Scientist: The target is a TipAS antibiotic-recognition domain-containing protein from an Actinomycetota bacterium, and the binder is a 76-residue minibinder. How does the starting design sit on it?
Target sequence: MIENPYAKEAEALWANEYRASVKRFGLLTDSQQSEAANQGEIIRDELAPLFLSGLPVDADRVQALVKAHHDWVCLFWSPTREQYIALGEMYSADPRFTEFYEVKAKGLTEFIGEAIRVWSEANL
Starting design: MSEEEIKQKTIKELNKIINESVEEALKSSPEEAEKIFKELFEKLDEAYANGVLEVVYGFARPLAGIQYIMFKFAHQ

Predicted starting complex, target first:
């Protein structure tokens, strides 16, 4: 058990989720870990042409990619609605996340964040 | 060592770096944890600069980001 002299109930829950995520990732084969590491690039590469073609965030094909992204996130963490929305917003707030998506299309970072919000509100 | 084996080893090494930072952050005050995450992101940015681009962007940076969101929600 990780001891935290600053611990509150919320930090204990974080520690438990962290430990569970380490276990979930550790149960993956080397091939599955490799595929998981590529998933962000795959989702970006499939999402960008949909965005550039003018599809809205709530289009079925866009929402299917968000579900795939959510499935990928769930290898590490089972986010609440608010937490998953916050993850999507972090993409726009962090220059490295923004750069990763914007290489493919200007505006893609905000698009995926909005798509995540729509999906989260409908499914979480 | 094959290209795929090198990638798999790199994934494990980056995951270990992330986990070590998170475990230190879990033992720290919120203010110190914030600094630990900043340092973690800087380490990952350095890995990017040294040619670990796809693994950093596809895995390590989002994984570190997930832990950071958990941290922020623990202290709201």
């Amino acid at each position: 058990m990780i001891e935290n002299p600053y611990a509150k109930e919320a930090e204990a829950l974080w520690a438990n989720e962290y430990r569970a995520s380490v276990k979930r990732f550790g149960l993956l084969t080397d091939s599955q870990q490799s595929e998981a590491a590529n998933q962000g690039e795959i989702i970006r590469d499939e999402l960008a042409p949909l965005f550039l073609s003018g599809l809205p965030v709530d289009a079925d094909r866009v929402q299917a990619l968000v579900k795939a992204h959510h499935d990928w996130v769930c290898l590490f963490w089972s986010p609440t609605r608010e937490q998953y929305i916050a993850l999507g917003e972090m993409y726009s707030a962090d220059p490295r996340f923004t750069e990763f998506y914007e290489v493919k299309a200007k505006g893609l970072t905000e698009f995926i964040g909005e798509a995540i919000r729509v999906w989260s509100e409908a499914n979480l | 060592m094959s290209e795929e084996e090198i990638k798999q080893k790199t994934i494990k090494e980056l995951n270990k770096i992330i986990n070590e930072s998170v475990e230190e952050a879990l033992k720290s005050s919120p203010e110190e944890a914030e600094k630990i995450f900043k340092e973690l992101f800087e380490k990952l940015d350095e890995a990017y600069a040294n040619g670990v681009l796809e693994v950093v962007y596809g895995f390590a940076r989002p994984l570190a980001g997930i832990q950071y969101i958990m941290f922020k929600f623990a202290h709201q």

Colleague: Helices 1 and 3 of the binder supply most of the contacts, and helix 2 adds a few. They cover a largely helical, aromatic-rich surface. Binder Leu26, Phe37, Met70 and Phe71 gather around target Trp14, while binder Phe59, Leu63 and Ile66 meet target Phe76. Polar contacts lie towards the edges: binder Lys12 forms a salt bridge with target Asp30, and binder Arg61 forms one with target Asp94. Structures and outcomes alike are computed, not measured: likely, but unverified, predictions from a structural model.

Scientist: Take Ala25Lys first. Ala25 is on helix 1, making only slight contact with target Trp14. What does a long, charged side chain do there?

Colleague: The mutant is less likely to bind, by the model, so the starting design remains the best design so far. Lys25 gains a hydrogen bond to target Tyr18, but binder Asn19 loses its backbone hydrogen bond to that same tyrosine, and binder Val22 loses Trp14. Probably the bulkier, charged side chain disturbs more than it adds.

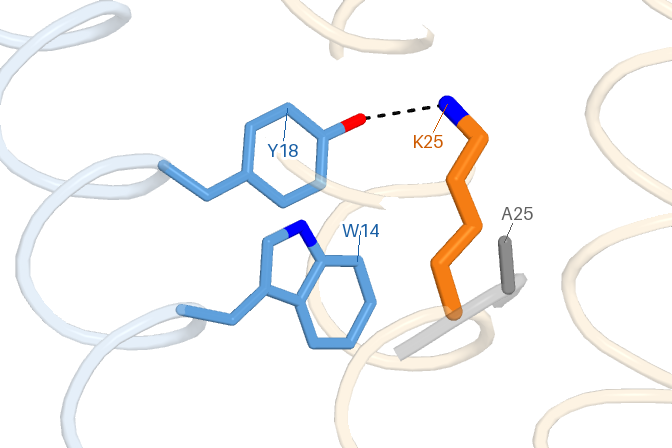
Close-up of Ala25Lys, with the old side chain in gray, the new one in orange and target residues Trp14 and Tyr18 in blue. Each close-up shows one of several predicted models, with close polar atoms joined by dashes; a bond that most other predictions lack is treated as absent in the text.

Scientist: Now Phe71Leu, on helix 3. Phe71 lies against target Trp14. Is any greasy side chain enough?

Colleague: By the model, this mutant is much less likely to bind, and the change is dropped. The prediction settles on no reliable placement for it, so there are no new contacts to read. Leucine is still hydrophobic but has no aromatic ring, which may be what Trp14 misses.

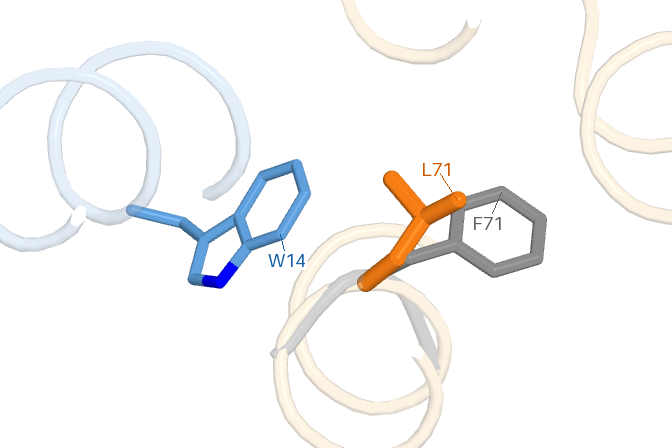
Close-up of Phe71Leu beside target Trp14.

Scientist: What about Leu26Tyr? Leu26 sits on helix 1, touching target Trp14, Ala15 and Tyr18.

Colleague: It is less likely to bind, by the model, and Leu26 stays. Tyr26 keeps Trp14 and Ala15 but loses Tyr18. Around it, binder Val22 and Phe37 both lose Trp14, and binder Glu23 loses its hydrogen bond to Tyr18. A new hydrogen bond from binder Gln8 to the backbone of target Asp30 doesn't make up for this. The larger side chain is probably a poor fit in a spot that suits leucine.

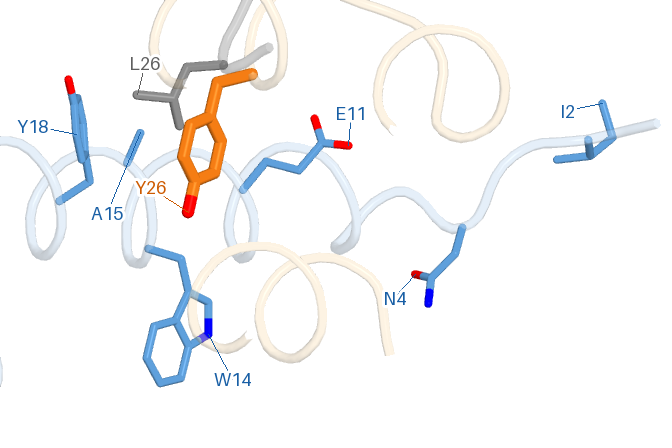
Close-up of Leu26Tyr, with target residues Ile2, Asn4, Glu11, Trp14, Ala15 and Tyr18.

Scientist: Then Gln67His, on helix 3, where Gln67 hydrogen-bonds to target Trp14. Does losing that bond matter?

Colleague: The model makes this mutant much more likely to bind, and it becomes the best design so far. His67 gives up the hydrogen bond and rests against target Tyr18 instead. Binder Val22 also loses Trp14, so the contact list alone doesn't account for so large a gain. One plausible part of it is that an aromatic ring suits Tyr18 better than glutamine's polar chain does.

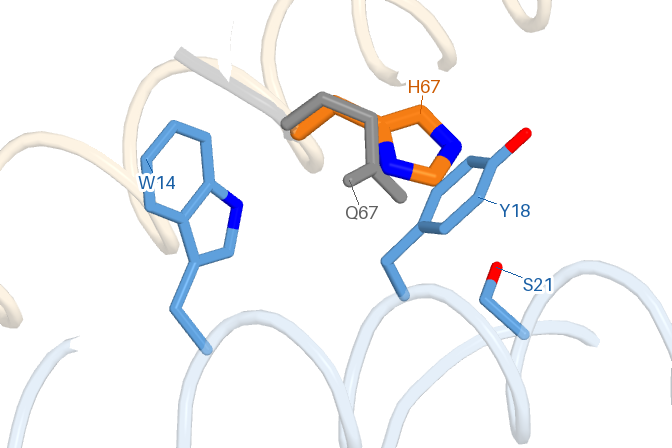
Close-up of Gln67His, with target residues Trp14, Tyr18 and Ser21.

Scientist: With His67 in place, consider Asn15Gly. Asn15 is on helix 1, against target Phe25.

Colleague: That one is much less likely to bind, by the model, and isn't kept. Gly15 has no side chain to hold Phe25, and no lasting contact replaces it. Binder Lys7 also loses its hydrogen bond to target Ser34, and binder Met70 loses target Glu17. Glycine also tends to loosen a helix, which may add to the cost.

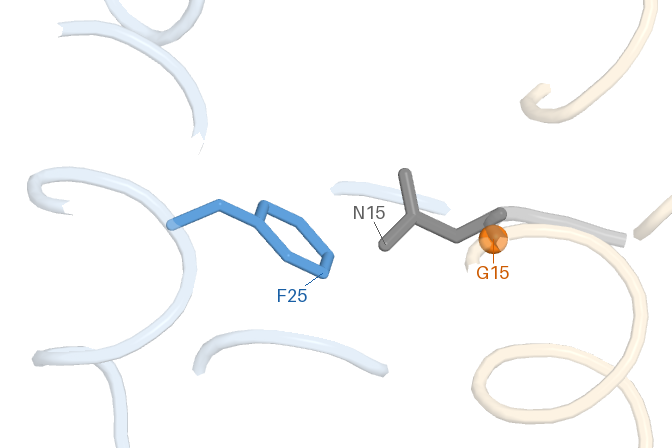
Close-up of Asn15Gly beside target Phe25.

Scientist: And Phe37Leu? Phe37 is on helix 2 and touches target Trp14.

Colleague: Less likely to bind, by the model, so Phe37 stays. Leu37 still reaches Trp14, and binder Ala33 now touches it too. But binder Met70 loses Trp14, binder His75 loses its hydrogen bond to target Glu11, and Lys7 again loses Ser34. The smaller, non-aromatic side chain probably covers the tryptophan less well.

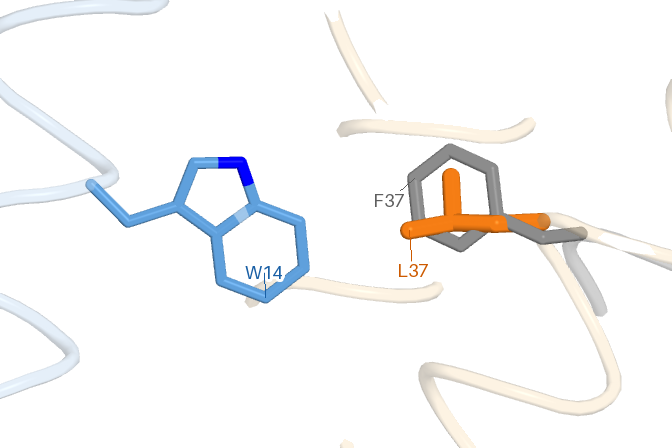
Close-up of Phe37Leu beside target Trp14.

Scientist: Next is Leu63Lys, on helix 3. Leu63 lies between target Phe25 and Phe76. Can a lysine live there?

Colleague: By the model it makes binding much less likely, and the change is rejected. No trustworthy pose comes out, so its contacts can't be described. The likely reason is simple: a positive charge is a poor substitute for leucine beside two phenylalanines.

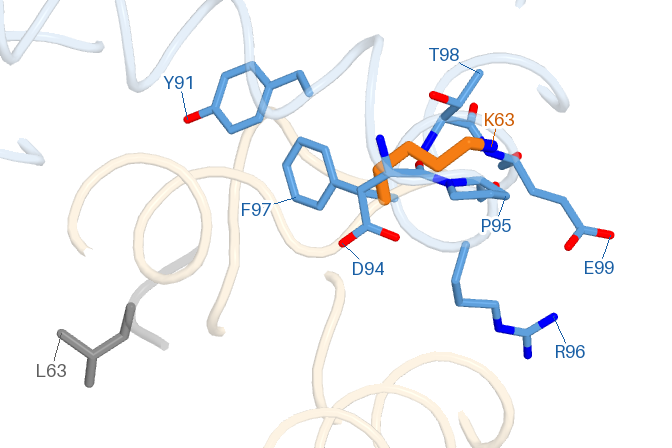
Close-up of Leu63Lys, laid onto the earlier design's pose, with target residues Tyr91, Asp94, Pro95, Arg96, Phe97, Thr98 and Glu99.

Scientist: Back to position 26, this time with Leu26Phe. There is no hydroxyl now, only the ring.

Colleague: The mutant is much less likely to bind, by the model, and leucine stays again. Phe26 keeps all three of leucine's partners, Trp14, Ala15 and Tyr18, so the local contacts don't show the problem. Farther off, binder Lys7 loses its hydrogen bonds to Ser34. As with tyrosine, the extra bulk of a ring may be what this position can't absorb.

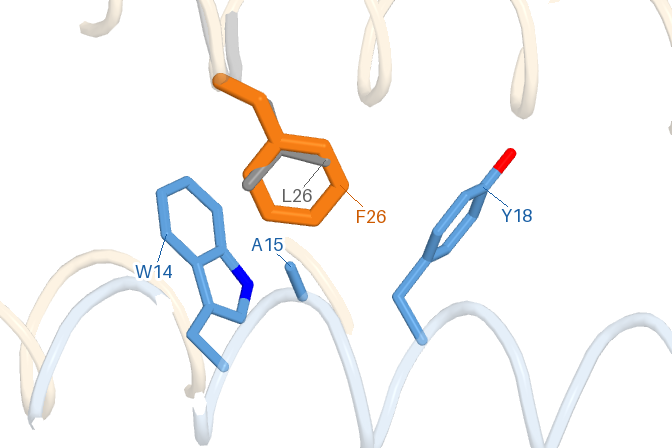
Close-up of Leu26Phe, with target residues Trp14, Ala15 and Tyr18.

Scientist: Gly58His puts a side chain where there is none. Gly58 is on helix 3, just brushing target Phe100.

Colleague: It is more likely to bind, by the model, and it becomes the best design so far, carrying His67 and His58. His58 lies against target Phe100 and Arg44, with hydrogen bonds to target Glu41 and Arg44. Binder Arg61 and Pro62 now touch Phe100 as well. Ile66 loses target Leu87 and Met70 loses Trp14, but the new side chain probably earns more than that at a thinly filled edge.

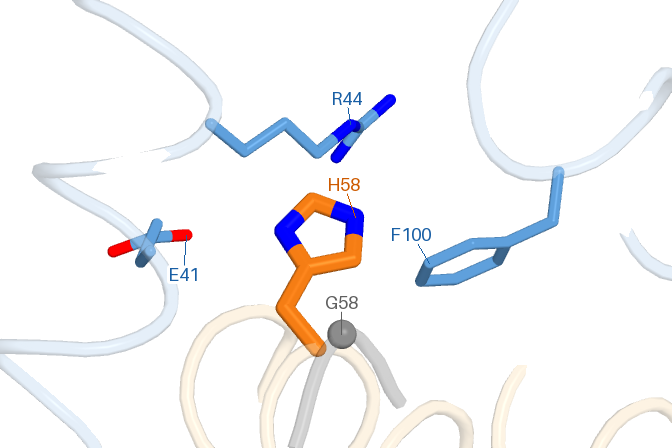
Close-up of Gly58His, with target residues Glu41, Arg44 and Phe100.

Scientist: Does Phe71His work, since it keeps a ring against target Trp14?

Colleague: No, it is much less likely to bind, by the model, and Phe71 stays. His71 still touches Trp14, but His58 loses its contacts with Arg44, and binder Arg61 ends up near target Arg96, like charge facing like. A new salt bridge from binder Asp45 to Arg96 doesn't rescue it. Histidine's ring is smaller and more polar than phenylalanine's, so it is probably a weaker partner for the tryptophan.

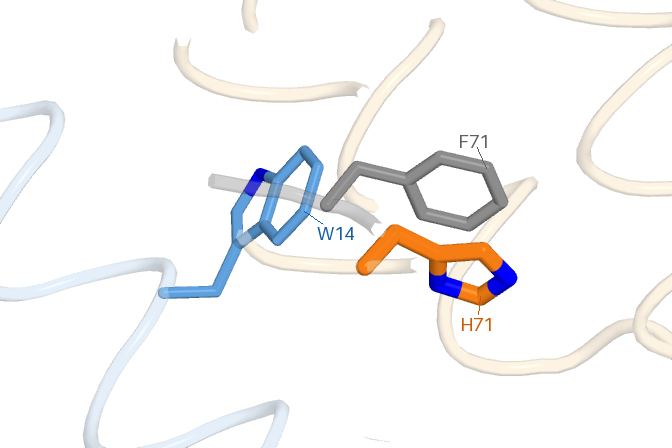
Close-up of Phe71His beside target Trp14.

Scientist: Phe37Val, then. It is smaller still than the leucine tried there, and faces the same Trp14.

Colleague: Much less likely to bind, by the model, and Phe37 is kept. The pose is too uncertain to read contacts from. Valine is shorter than leucine and also lacks a ring, so it probably leaves Trp14 even less covered.

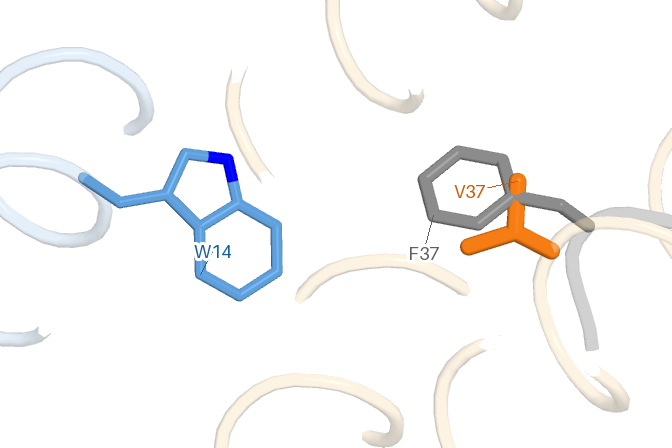
Close-up of Phe37Val beside target Trp14.

Scientist: How about Asn19Thr? Asn19 is on helix 1, beside target Tyr18.

Colleague: It is about as likely to bind, by the model, so the best design so far is unchanged. Thr19 keeps both the contact with Tyr18 and the hydrogen bond. That bond comes from the binder's backbone, which probably explains why the side chain matters little.

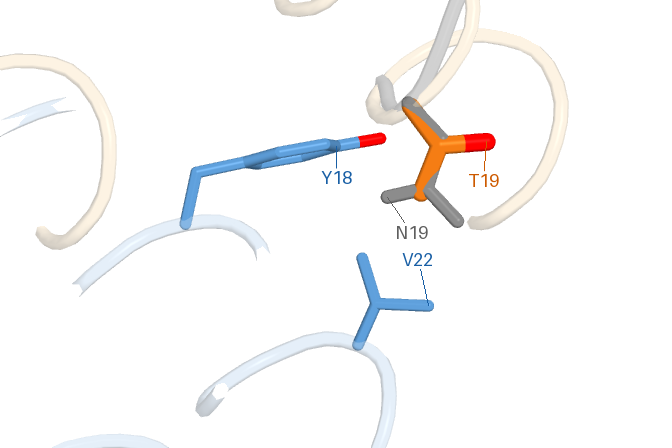
Close-up of Asn19Thr, with target residues Tyr18 and Val22.

Scientist: Would a longer side chain, Asn19Gln, tell a different story?

Colleague: Binding is no more and no less likely, by the model, and asparagine stays. Gln19 keeps the backbone hydrogen bond and the Tyr18 contact, and adds target Val22. That extra touch seems to be worth little, perhaps because glutamine is polar and valine is not.

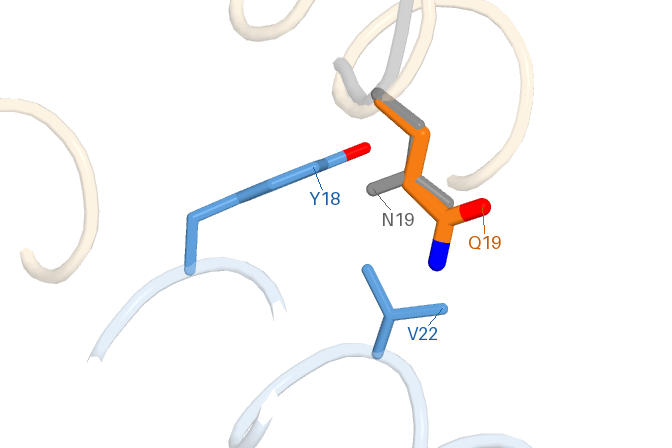
Close-up of Asn19Gln, with target residues Tyr18 and Val22.

Scientist: Pro62Phe is on helix 3. Pro62 touches target Trp72 and Phe100. What does an aromatic ring do there?

Colleague: The mutant is more likely to bind, by the model, and becomes the best design so far, with His58, Phe62 and His67. Phe62 gives up Phe100, keeps Trp72 and gains target Val73 and Phe76. Nearby, binder Asp45 pairs with target Arg96 and binder Arg61 with target Asp94, though binder Phe41 loses Arg96 and Phe97. A larger, aromatic side chain probably suits this hydrophobic patch better than proline.

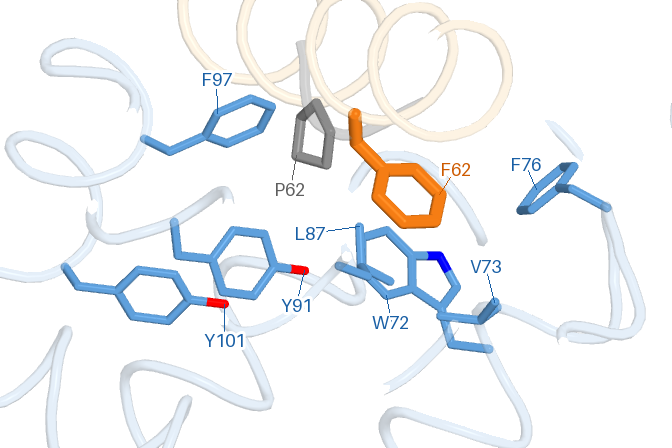
Close-up of Pro62Phe, with target residues Trp72, Val73, Phe76, Leu87, Tyr91, Phe97 and Tyr101.

Scientist: Return to position 67 with His67Tyr, a bigger ring carrying a hydroxyl.

Colleague: It comes out level with the histidine, by the model, and His67 stays. Tyr67 keeps Tyr18 and adds a contact and a hydrogen bond to target Ser21. Against that, Glu23 loses its hydrogen bond to Tyr18, and Asn19 trades its backbone bond there for one from its side chain. Gains and losses may simply cancel.

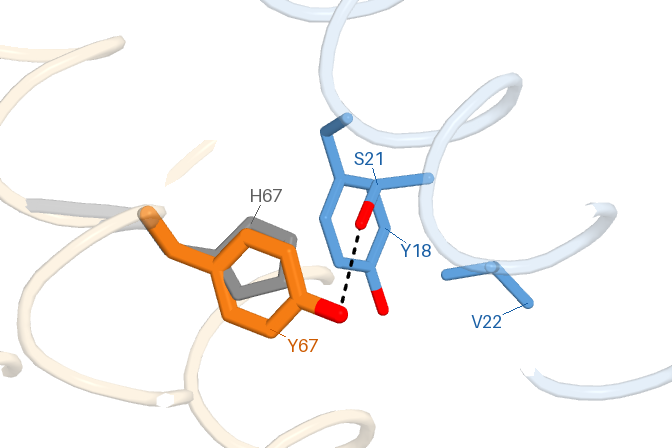
Close-up of His67Tyr, with target residues Tyr18, Ser21 and Val22.

Scientist: And Phe62Trp, a still larger ring facing Trp72, Val73 and Phe76?

Colleague: No real difference in how likely it is to bind, by the model, so Phe62 stays. Trp62 keeps all three partners, and adds target Phe97 and Tyr91, with a hydrogen bond to the latter. Yet binder Ile66 loses Phe76 and Ile69 loses Met90, so the extra size probably costs about what it brings.

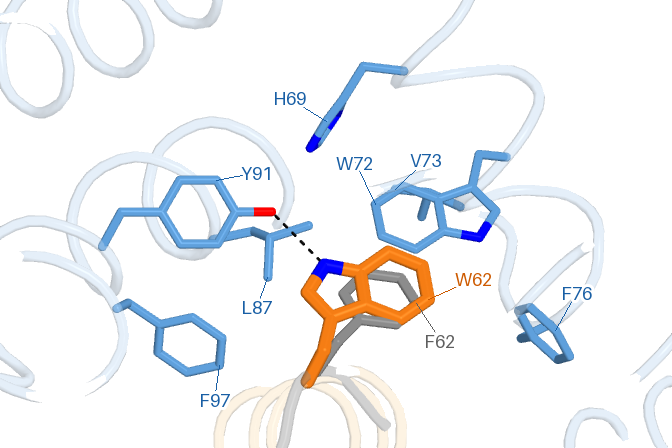
Close-up of Phe62Trp, with target residues His69, Trp72, Val73, Phe76, Leu87, Tyr91 and Phe97.

Scientist: Which design stands at the end?

Colleague: The one with Gly58His/Pro62Phe/Gln67His. It is much more likely to bind than the starting design, by the model, and its predicted interface is confident.
Final design: MSEEEIKQKTIKELNKIINESVEEALKSSPEEAEKIFKELFEKLDEAYANGVLEVVYHFARFLAGIHYIMFKFAHQ

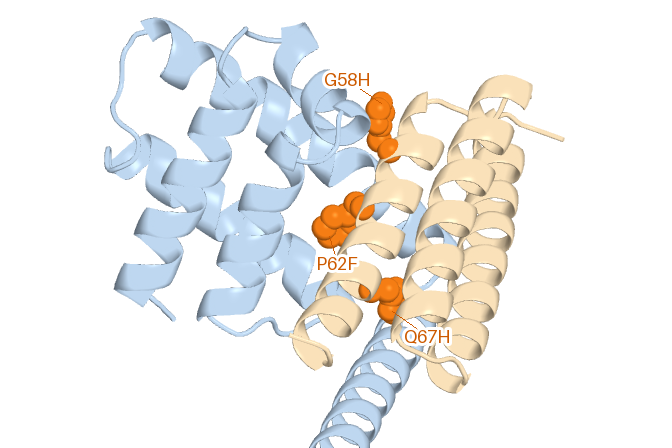
The whole final complex, with the target in pale blue, the binder in pale orange and the side chains that differ from the start as orange spheres.

Scientist: So what does this target want from a binder?

Colleague: Above all, the predictions favor a well-fitted hydrophobic cover over Trp14. Positions 37 and 71 want phenylalanine: leucine does worse at both, as do valine at 37 and histidine at 71. Position 26 wants leucine, not a bulkier ring. Around Phe76, position 63 needs a greasy side chain and should not carry a lysine, while position 62 favors a large aromatic, phenylalanine or tryptophan, over proline.

Position 67 also favors an aromatic ring beside Tyr18, and histidine and tyrosine serve equally well. Position 58 gains from histidine in place of glycine near Phe100. Position 15 needs a side chain against Phe25, so glycine is one to avoid, and position 25 does better with small alanine than with lysine. Position 19 is tolerant, provided the backbone bond or a substitute reaches Tyr18. The salt bridges to Asp30 and Asp94 look useful at the edges, but no mutant tests them directly. A new hydrogen bond is no guarantee of a better prediction: Ala25Lys gains one and still falls behind.